Engineer: What is the target?

Analyst: A bacterial DNA-binding transcriptional regulator of the HxlR family, paired here with a nanobody. The structures and outcomes we discuss are all computed: likely, but not verified by experiment.

Engineer: Here are the sequences, numbered sequentially along each chain, with no antibody numbering scheme.

Target: MRHNEGEVDRPLPGRPVRGSDSGRPMMAALDLFGRRWALRIVWELRFGKSRFSDLRNEIEGISSSTLSQRLSELSAAHIVAQTSDGAYRLSYQGKALLIALGPLELWAKAWAKAVRDGAPEDPADRA

Starting nanobody: EVQLVESGGGLVQAGESLRLSCAASGSISDDQIMGWYRQPPGKQREGVAAIFLEDFTNYAESVKGRFAISKANAKNTVYLQMNSLRPEDTAVYYCKVEEDDNAYWGQGTQVTVSS

Here is the predicted structure of the unmutated complex.
């Protein structure tokens, strides 16, 4: 039997998600982020709206069915919206999510440098 | 029906700075995504910088740390401060304002960076 596919709902705040019955918003966000390509799609929309075909071409290795499913999930989560001309854009909450990812990007760059250089000492980490 | 007029382009030497301005005909709000794109000679137009909500900014990797986008809502104006310019930054720079379904573009301003 597969991992209870029928129990995995779209990750919305206040609803049970994988690994949590309480519906904690952070757990819903982590479940959404753990879906392949979900955050990459949000990133690709950082300058403005894009058509489905453009997103598929920009995200190497994504299938049309996976892109469609992720866009549906992100739309249901109020992260993206479809424009009247059929493109996709970040909603207000999608823009706020992109802002919230900024500190993670900074961390990822420092982390990659540390792995490359053998974890050099960072003065901020001494605090 | 927002009209956008870019200014501040020109010819500069590598290492110098330029400040682009984009004047909008209507009010600029925090709900809009405002930004700068550029089209280098013989290449596709590419995103350079965006600002939305209060003052959240995002940049193309190639300009991060050198360019800064800002806005002055009282003046209905968006700016792009371009420091440490390189010949690779040579392009026509376009201002864009995106409001829900609509995207408004300026006519573009040429920036040329010589060695």
């Amino acid at each position: 039997m597969r991992h209870n596919e029928g129990e995995v709902d779209r990750p919305l705040p206040g609803r049970p998600v994988r690994g949590s019955d309480s519906g904690r918003p952070m757990m819903a966000a982590l479940d959404l982020f753990g879906r392949r390509w979900a955050l990459r799609i949000v990133w690709e929309l950082r300058f403005g709206k894009s058509r489905f075909s453009d997103l598929r071409n920009e995200i190497e290795g994504i299938s049309s069915s996976t892109l469609s499913q992720r866009l549906s999930e992100l739309s249901a989560a109020h992260i993206v919206a479809q424009t009247s001309d059929g493109a996709y854009r970040l909603s207000y909450q999608g823009k706020a999510l992109l802002i919230a990812l900024g500190p993670l990007e900074l961390w990822a760059k420092a982390w990659a440098k540390a792995v490359r250089d053998g974890a050099p000492e960072d003065p901020a980490d001494r605090a | 029906e927002v009209q956008l007029v870019e200014s501040g382009g020109g010819l500069v030497q590598a290492g110098e700075s330029l400040r682009l301005s984009c004047a909008a005909s209507g009010s600029i709000s925090d709900d809009q995504i405002m930004g700068w794109y550029r089209q280098p000679p013989g290449k596709q137009r590419e995103g350079v910088a965006a600002i939305f909500l209060e003052d959240f900014t995002n940049y193309a990797e190639s300009v991060k740390g050198r360019f800064a986008i800002s806005k002055a809502n009282a003046k209905n104006t968006v700016y792009l401060q371009m420091n440490s310019l390189r010949p690779e930054d040579t392009a026509v720079y376009y201002c864009k304002v995106e409001e829900d379904d609509n995207a408004y573009w300026g006519q573009g301003t040429q920036v040329t960076v010589s060695s």

Where is the site?

Analyst: It spans the target's Phe47 to Lys49 loop, the helical Trp43 and Arg46, a helical stretch from Tyr92 to Lys109, and strand residues Thr83 and Arg89.

Engineer: The starting nanobody is the current lead. Does changing its CDR1 Asp31 to Glu make a stronger or weaker binder?

Analyst: Neither; it is predicted to be about on par. Asp31 makes a backbone hydrogen bond to target Lys95, whereas the longer Glu only grazes that residue, at little apparent cost. Asp stays.

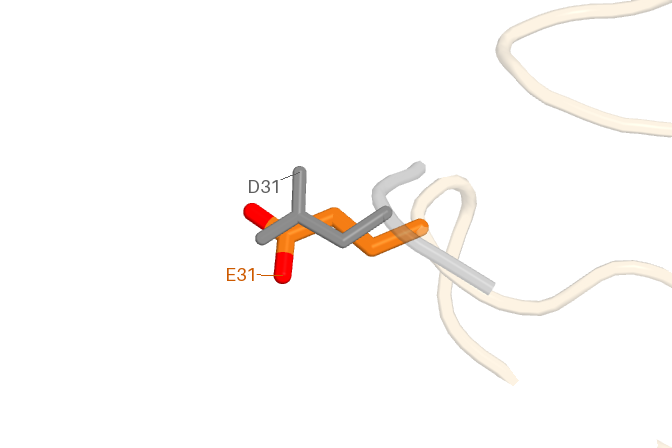
Asp31 to Glu, with no target residue near enough to draw; close-ups show old side chains gray, new ones orange and target residues blue. Only one of the repeated predictions is pictured each time, with dashes for its possible hydrogen bonds; the description keeps to bonds found in a majority of the models.

Engineer: After Phe52 to Tyr and Asn58 to Met in CDR2, plus Glu98 to Asp in CDR3, how well does it bind?

Analyst: About as well as before, in the prediction. Tyr52 keeps target Lys95 and Leu98 but loses Ile99. Met58 adds target Trp43 to its Arg46 contact. Asp98 still hydrogen-bonds to the target's Lys49 backbone but packs only against Gly48. Gains and losses may cancel, and none is kept.

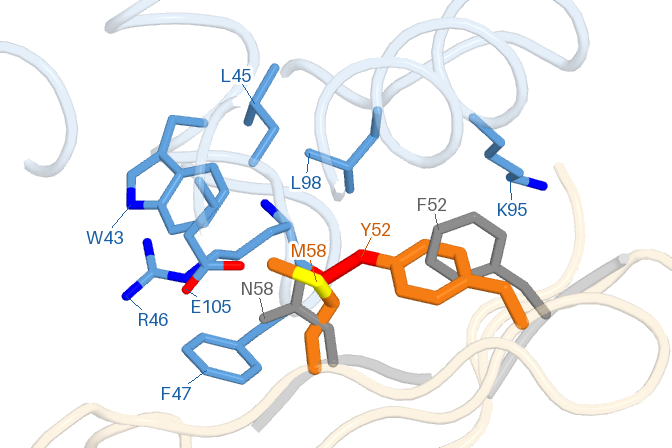
Phe52 to Tyr and Asn58 to Met, with target Trp43, Arg46, Lys95 and Leu98.

Engineer: Should I prioritize Glu98 to Gln?

Analyst: No, predicted binding falls. Glu98 lies against target Gly48 and Lys49, and with Gln the nanobody has no reliable placement. The two are nearly the same shape, so the negative charge probably matters beside this basic patch.

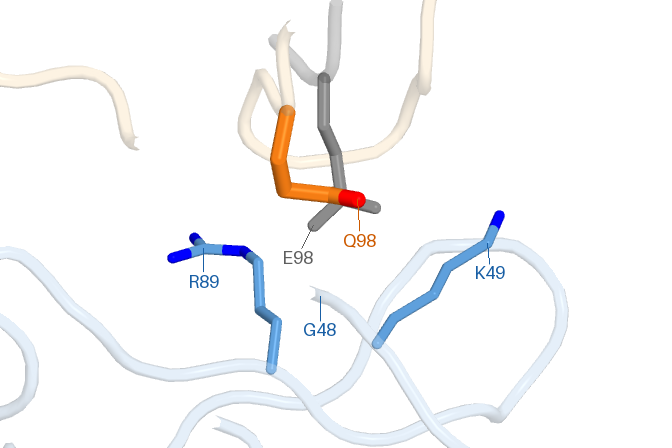
Glu98 to Gln, with target Gly48, Lys49 and Arg89.

Engineer: True or false: Leu53 to Thr, in CDR2, would favor binding.

Analyst: False; it is expected to disfavor it. Leu53 only brushes target Tyr92 and Ile99, yet the Thr variant's position is uncertain. Such light contact hardly explains that, though Leu may shield this hydrophobic surface or support its own loop.

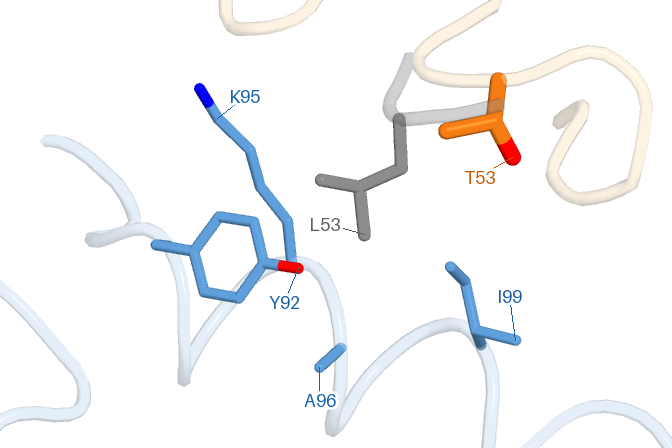
Leu53 to Thr laid onto the earlier pose, with target Tyr92, Lys95, Ala96 and Ile99.

Engineer: Would Glu98 to Ser hurt the nanobody's grip?

Analyst: Yes, it is predicted to weaken it, with no dependable pose. Ser lacks both the charge and the reach that Glu brings to the target's Gly48 and Lys49, again suggesting a need for an acid.

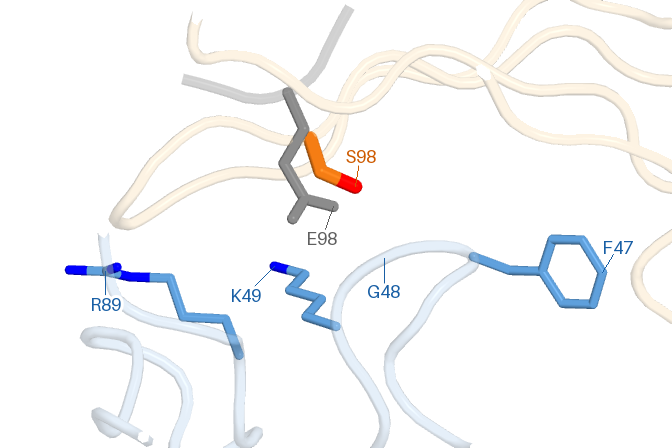
Glu98 to Ser, with target Phe47, Gly48, Lys49 and Arg89.

Engineer: Is binding enhanced by Ile33 to Met, in CDR1?

Analyst: No, modelled binding is essentially unaltered. Both hydrophobic side chains rest on target Phe47. Met also reaches Lys95, without evident benefit, so Ile stays.

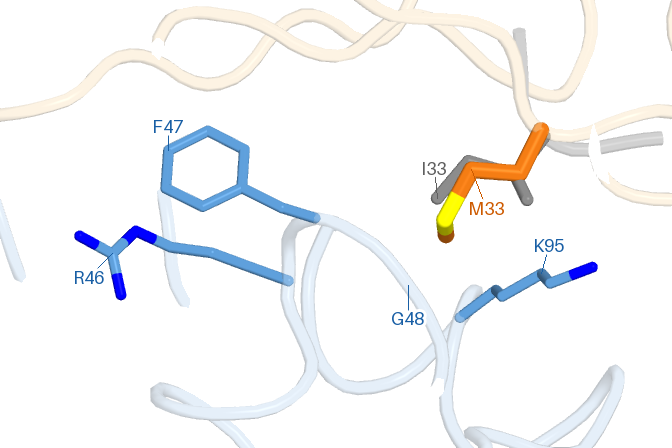
Ile33 to Met, with target Arg46, Phe47, Gly48 and Lys95.

Engineer: Does Asp100 to Gly, in CDR3, give a stronger or weaker binder?

Analyst: Stronger, by prediction, and it becomes the current lead. Asp100's salt bridge with target Arg89 gives way to a backbone hydrogen bond, while binder Asp31 gains a salt bridge with target Lys95. Glycine's flexibility may let the loop settle better, outweighing the lost charge pair.

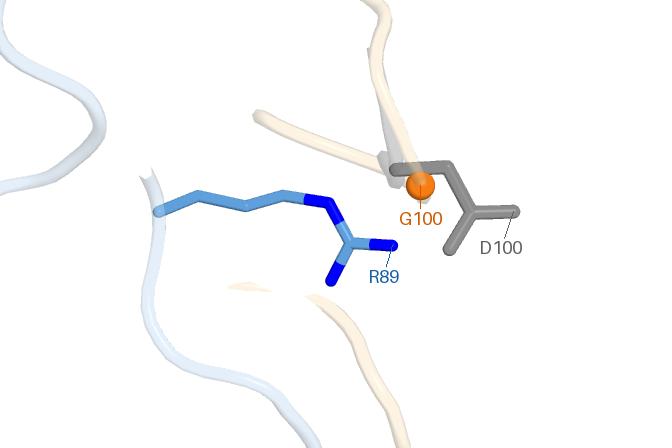
Asp100 to Gly, with target Arg89.

Engineer: How well does it bind after Asp31 to Asn, Phe52 to Lys and Gly100 to Trp?

Analyst: Far less well, the prediction says, with no settled placement. Asn removes the charge that paired with target Lys95. Lys puts a positive charge where Phe lay against target Lys95 and Leu98. Trp adds bulk by target Arg89. Any could contribute, and this round cannot separate them.

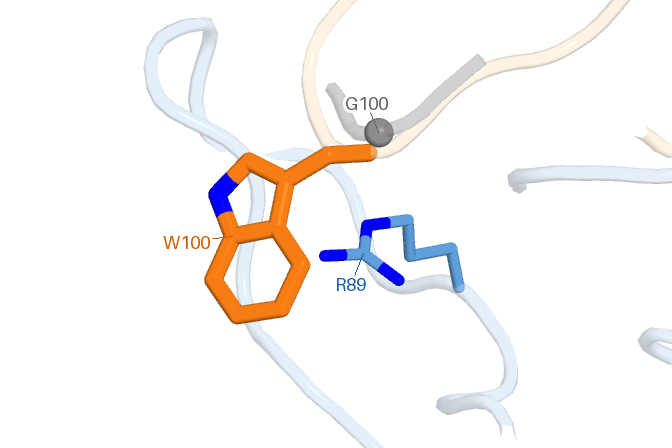
Gly100 to Trp laid onto the earlier pose, with target Arg89.

Engineer: Should I prioritize Asp31 to Trp?

Analyst: No, predicted binding drops sharply and the pose becomes unreliable. In the current lead, Asp31 touches target Tyr92 and pairs with Lys95. A large, uncharged ring cannot form that salt bridge and may not fit.

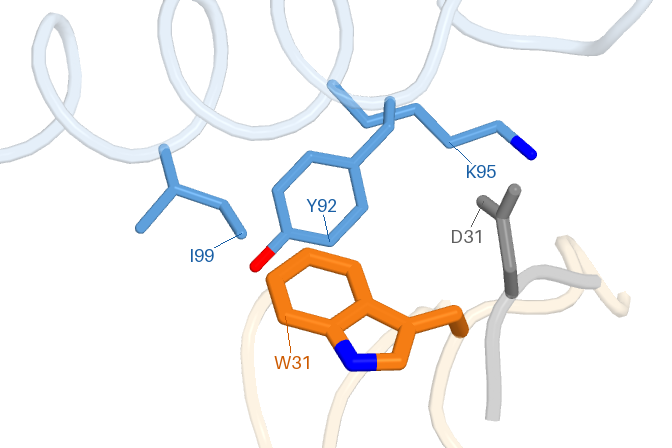
Asp31 to Trp, with target Tyr92, Lys95 and Ile99.

Engineer: True or false: Gly100 to Ala would favor binding.

Analyst: False; it is predicted to work against it. The backbone hydrogen bond to target Arg89 goes, leaving only glancing contact. Binder Asp101 gains a hydrogen bond to target Ser84 but loses its salt bridge with Arg89. Even a methyl group seems to disturb this loop.

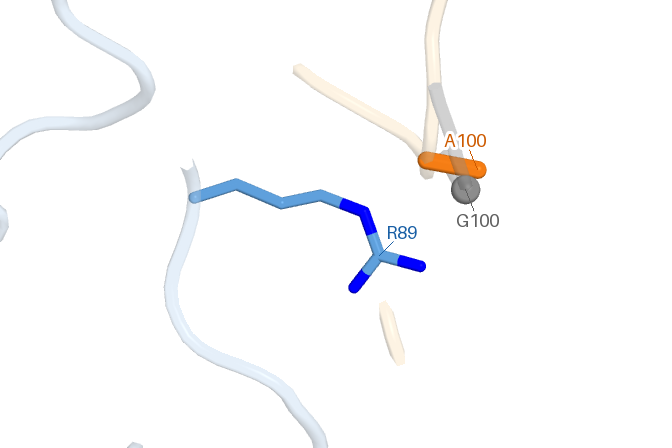
Gly100 to Ala, with target Arg89.

Engineer: Would Ala50 to Ile, in CDR2, hurt the grip?

Analyst: Yes, the modelled grip weakens. Ala50 sits against target Phe47; Ile also reaches Arg46, and the nanobody shifts. Binder Glu98 replaces Asp31 as the partner of target Lys95 and leaves Gly48, while binder Phe56 leaves target Leu98. The larger side chain probably acts as a wedge.

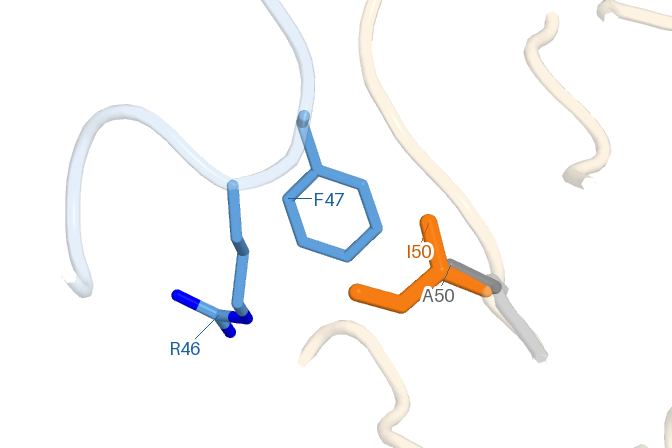
Ala50 to Ile, with the old binder laid onto the new pose, beside target Arg46 and Phe47.

Engineer: Is binding enhanced by Asn58 to Asp?

Analyst: No, predicted binding is greatly diminished, with no trustworthy pose. Asn58 lies against target Arg46, so an acid might look attractive. But target Trp43, Phe47 and Glu105 are also nearby, and a negative charge may sit poorly among aromatic rings and another acid.

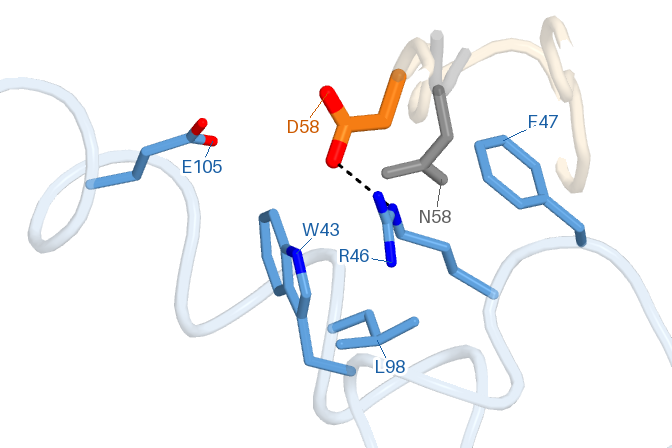
Asn58 to Asp, with target Trp43, Arg46, Phe47 and Glu105.

Engineer: Is the nanobody stronger or weaker with Gln32 to Asp in CDR1, Phe56 to Tyr in CDR2, and Glu98 to Asp?

Analyst: It is predicted to be stronger, and all three enter the current lead. Position 32 makes no lasting target contact either way. Tyr56 covers target Leu98 and Ile99 as Phe did, and Asp98 keeps the charge and the bond to the target's Lys49 backbone. Binder Asn58 gains contact with target Trp43 and a hydrogen bond to Arg46, while Asp31 loses its salt bridge. No single substitution can take the credit.

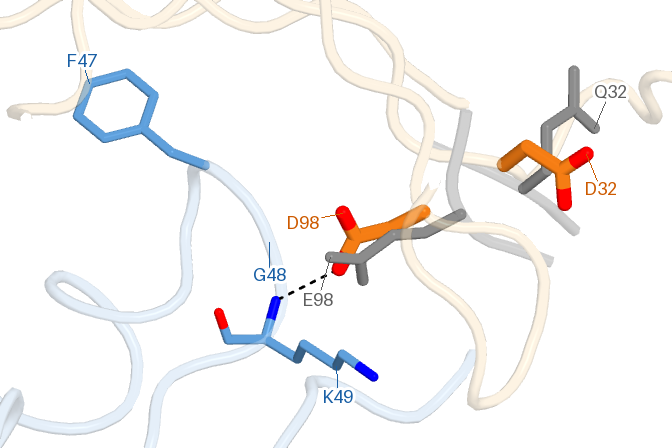
Glu98 to Asp and Gln32 to Asp, with target Phe47, Gly48 and Lys49.

Engineer: After Asp101 to His, in CDR3, how well does it bind?

Analyst: Much less well, according to the prediction. His preserves the contacts with target Lys49, Thr83 and Ser84 but forfeits the salt bridge with Arg89, and binder Gly100 loses its bond to that arginine too. The acid probably anchors the loop there.

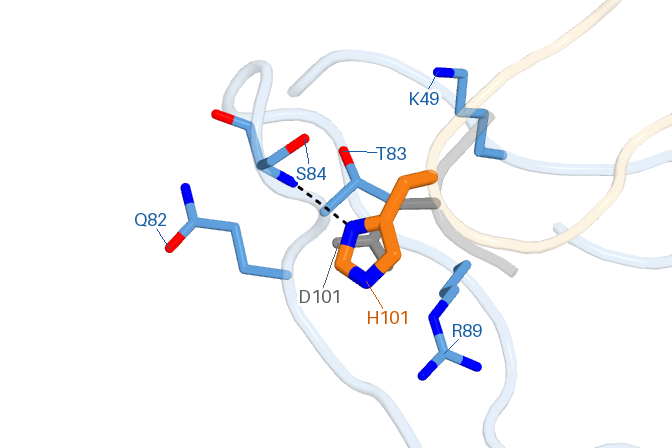
Asp101 to His, with target Lys49, Thr83, Ser84 and Arg89.

Engineer: Should I prioritize Gly100 to Gln?

Analyst: No, computed binding falls steeply. Gln keeps the backbone bond to target Arg89 and adds packing against it, and binder Tyr56 and Glu61 gain polar contacts. However, binder Asn58 loses target Trp43 and its hydrogen bond to Arg46, and Asp101 leaves target Thr83. A side chain here may alter how the whole nanobody sits.

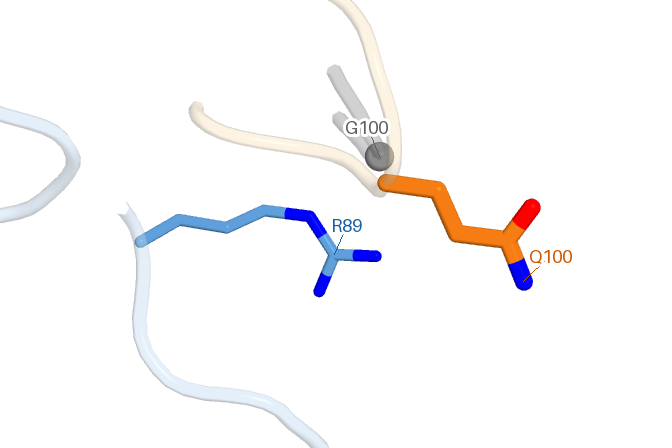
Gly100 to Gln, with target Arg89.

Engineer: True or false: Ile33 to Met, Tyr56 to Phe and Gly100 to Ser together would favor binding.

Analyst: False; they are predicted to disfavor it strongly. Met33 adds target Arg46, Phe56 loses target Leu98, and Ser100 retains the bond to target Arg89. Binder Leu53 also parts from target Lys95 and Ile99, and Asn58 from Trp43. Earlier rounds make Ser100 a suspect, but it is not isolated here.

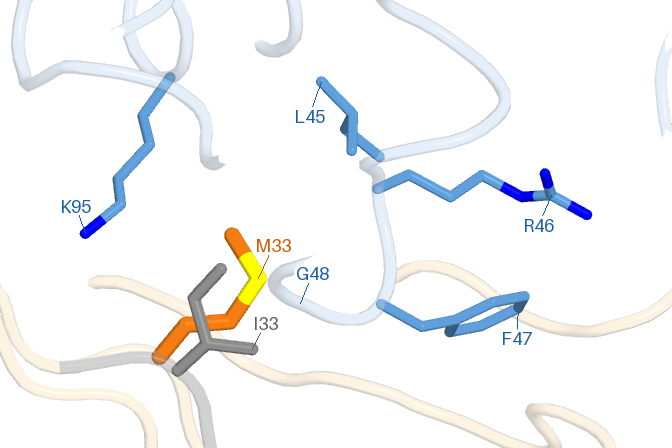
Ile33 to Met, with target Arg46, Phe47 and Lys95.

Engineer: Would Asp98 to Asn hurt the grip?

Analyst: Yes, it is expected to weaken it. Asn keeps the target Gly48 and Lys49 contacts and adds a hydrogen bond to the Phe47 backbone. Binder Asp31 regains its salt bridge but leaves target Tyr92, and Leu53 leaves Tyr92 and Lys95. As with Gln and Ser, losing the charge is the likely cost.

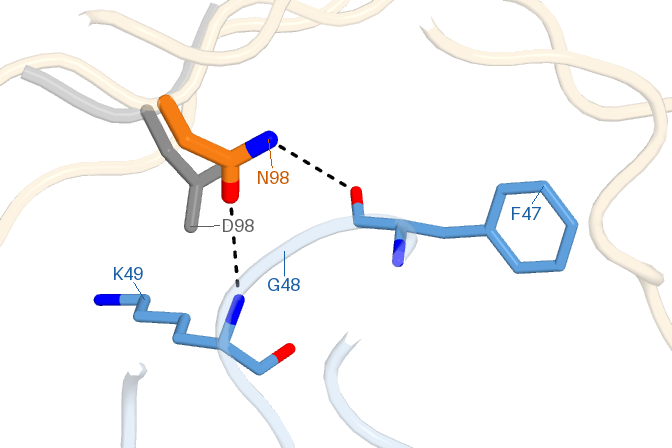
Asp98 to Asn, with target Phe47, Gly48 and Lys49.

Engineer: Is binding enhanced by Asn58 to Thr?

Analyst: Yes, predicted binding improves, and this becomes the current lead. Thr keeps the hydrogen bond and packing with target Arg46 and trades Trp43 for Phe47, while binder Tyr59 gains a backbone hydrogen bond to Arg46. A hydroxyl and a methyl on one neutral side chain seem to suit this partly polar, partly aromatic spot.

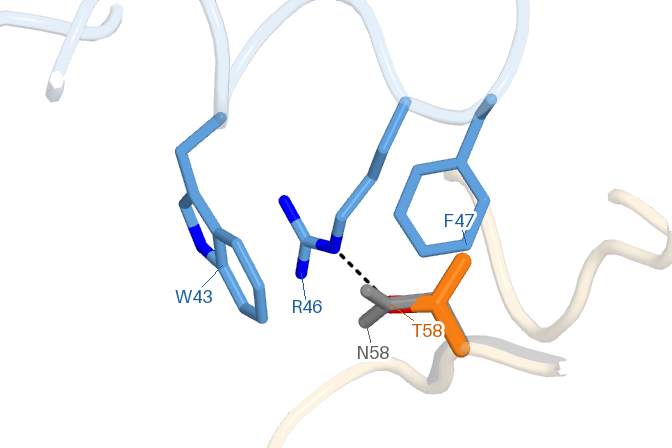
Asn58 to Thr, with target Trp43, Arg46 and Phe47.

Engineer: Which design is best overall?

Analyst: That last one, carrying Gln32 to Asp, Phe56 to Tyr, Asn58 to Thr, Glu98 to Asp and Asp100 to Gly. It is predicted to bind far better than the start, with a confidently modelled interface.

Final nanobody: EVQLVESGGGLVQAGESLRLSCAASGSISDDDIMGWYRQPPGKQREGVAAIFLEDYTTYAESVKGRFAISKANAKNTVYLQMNSLRPEDTAVYYCKVDEGDNAYWGQGTQVTVSS

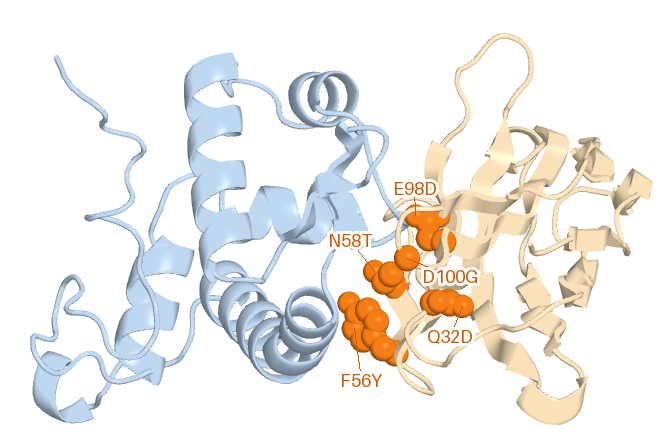
The final complex, with the target pale blue, the binder pale orange and side chains that differ from the start as orange spheres.

Engineer: So what does this target want from a binder?

Analyst: The predictions favor surrounding target Phe47 with binder Ile33, framework Tyr37, a small Ala50 and a neutral Thr58 that also hydrogen-bonds to target Arg46. They favor hydrophobic or aromatic side chains at binder positions 52, 53 and 56, along the target helix from Tyr92 to Ile99. In CDR3, they favor an acid at 98 by target Lys49, glycine at 100, and Asp101 paired with target Arg89.

They argue against bulk at binder positions 31 and 50, Thr at 53, Asp at 58, neutralizing 98 or 101, and restoring a side chain at 100. An extra local contact is a poor guide, because several variants gain one while loosening the interface elsewhere.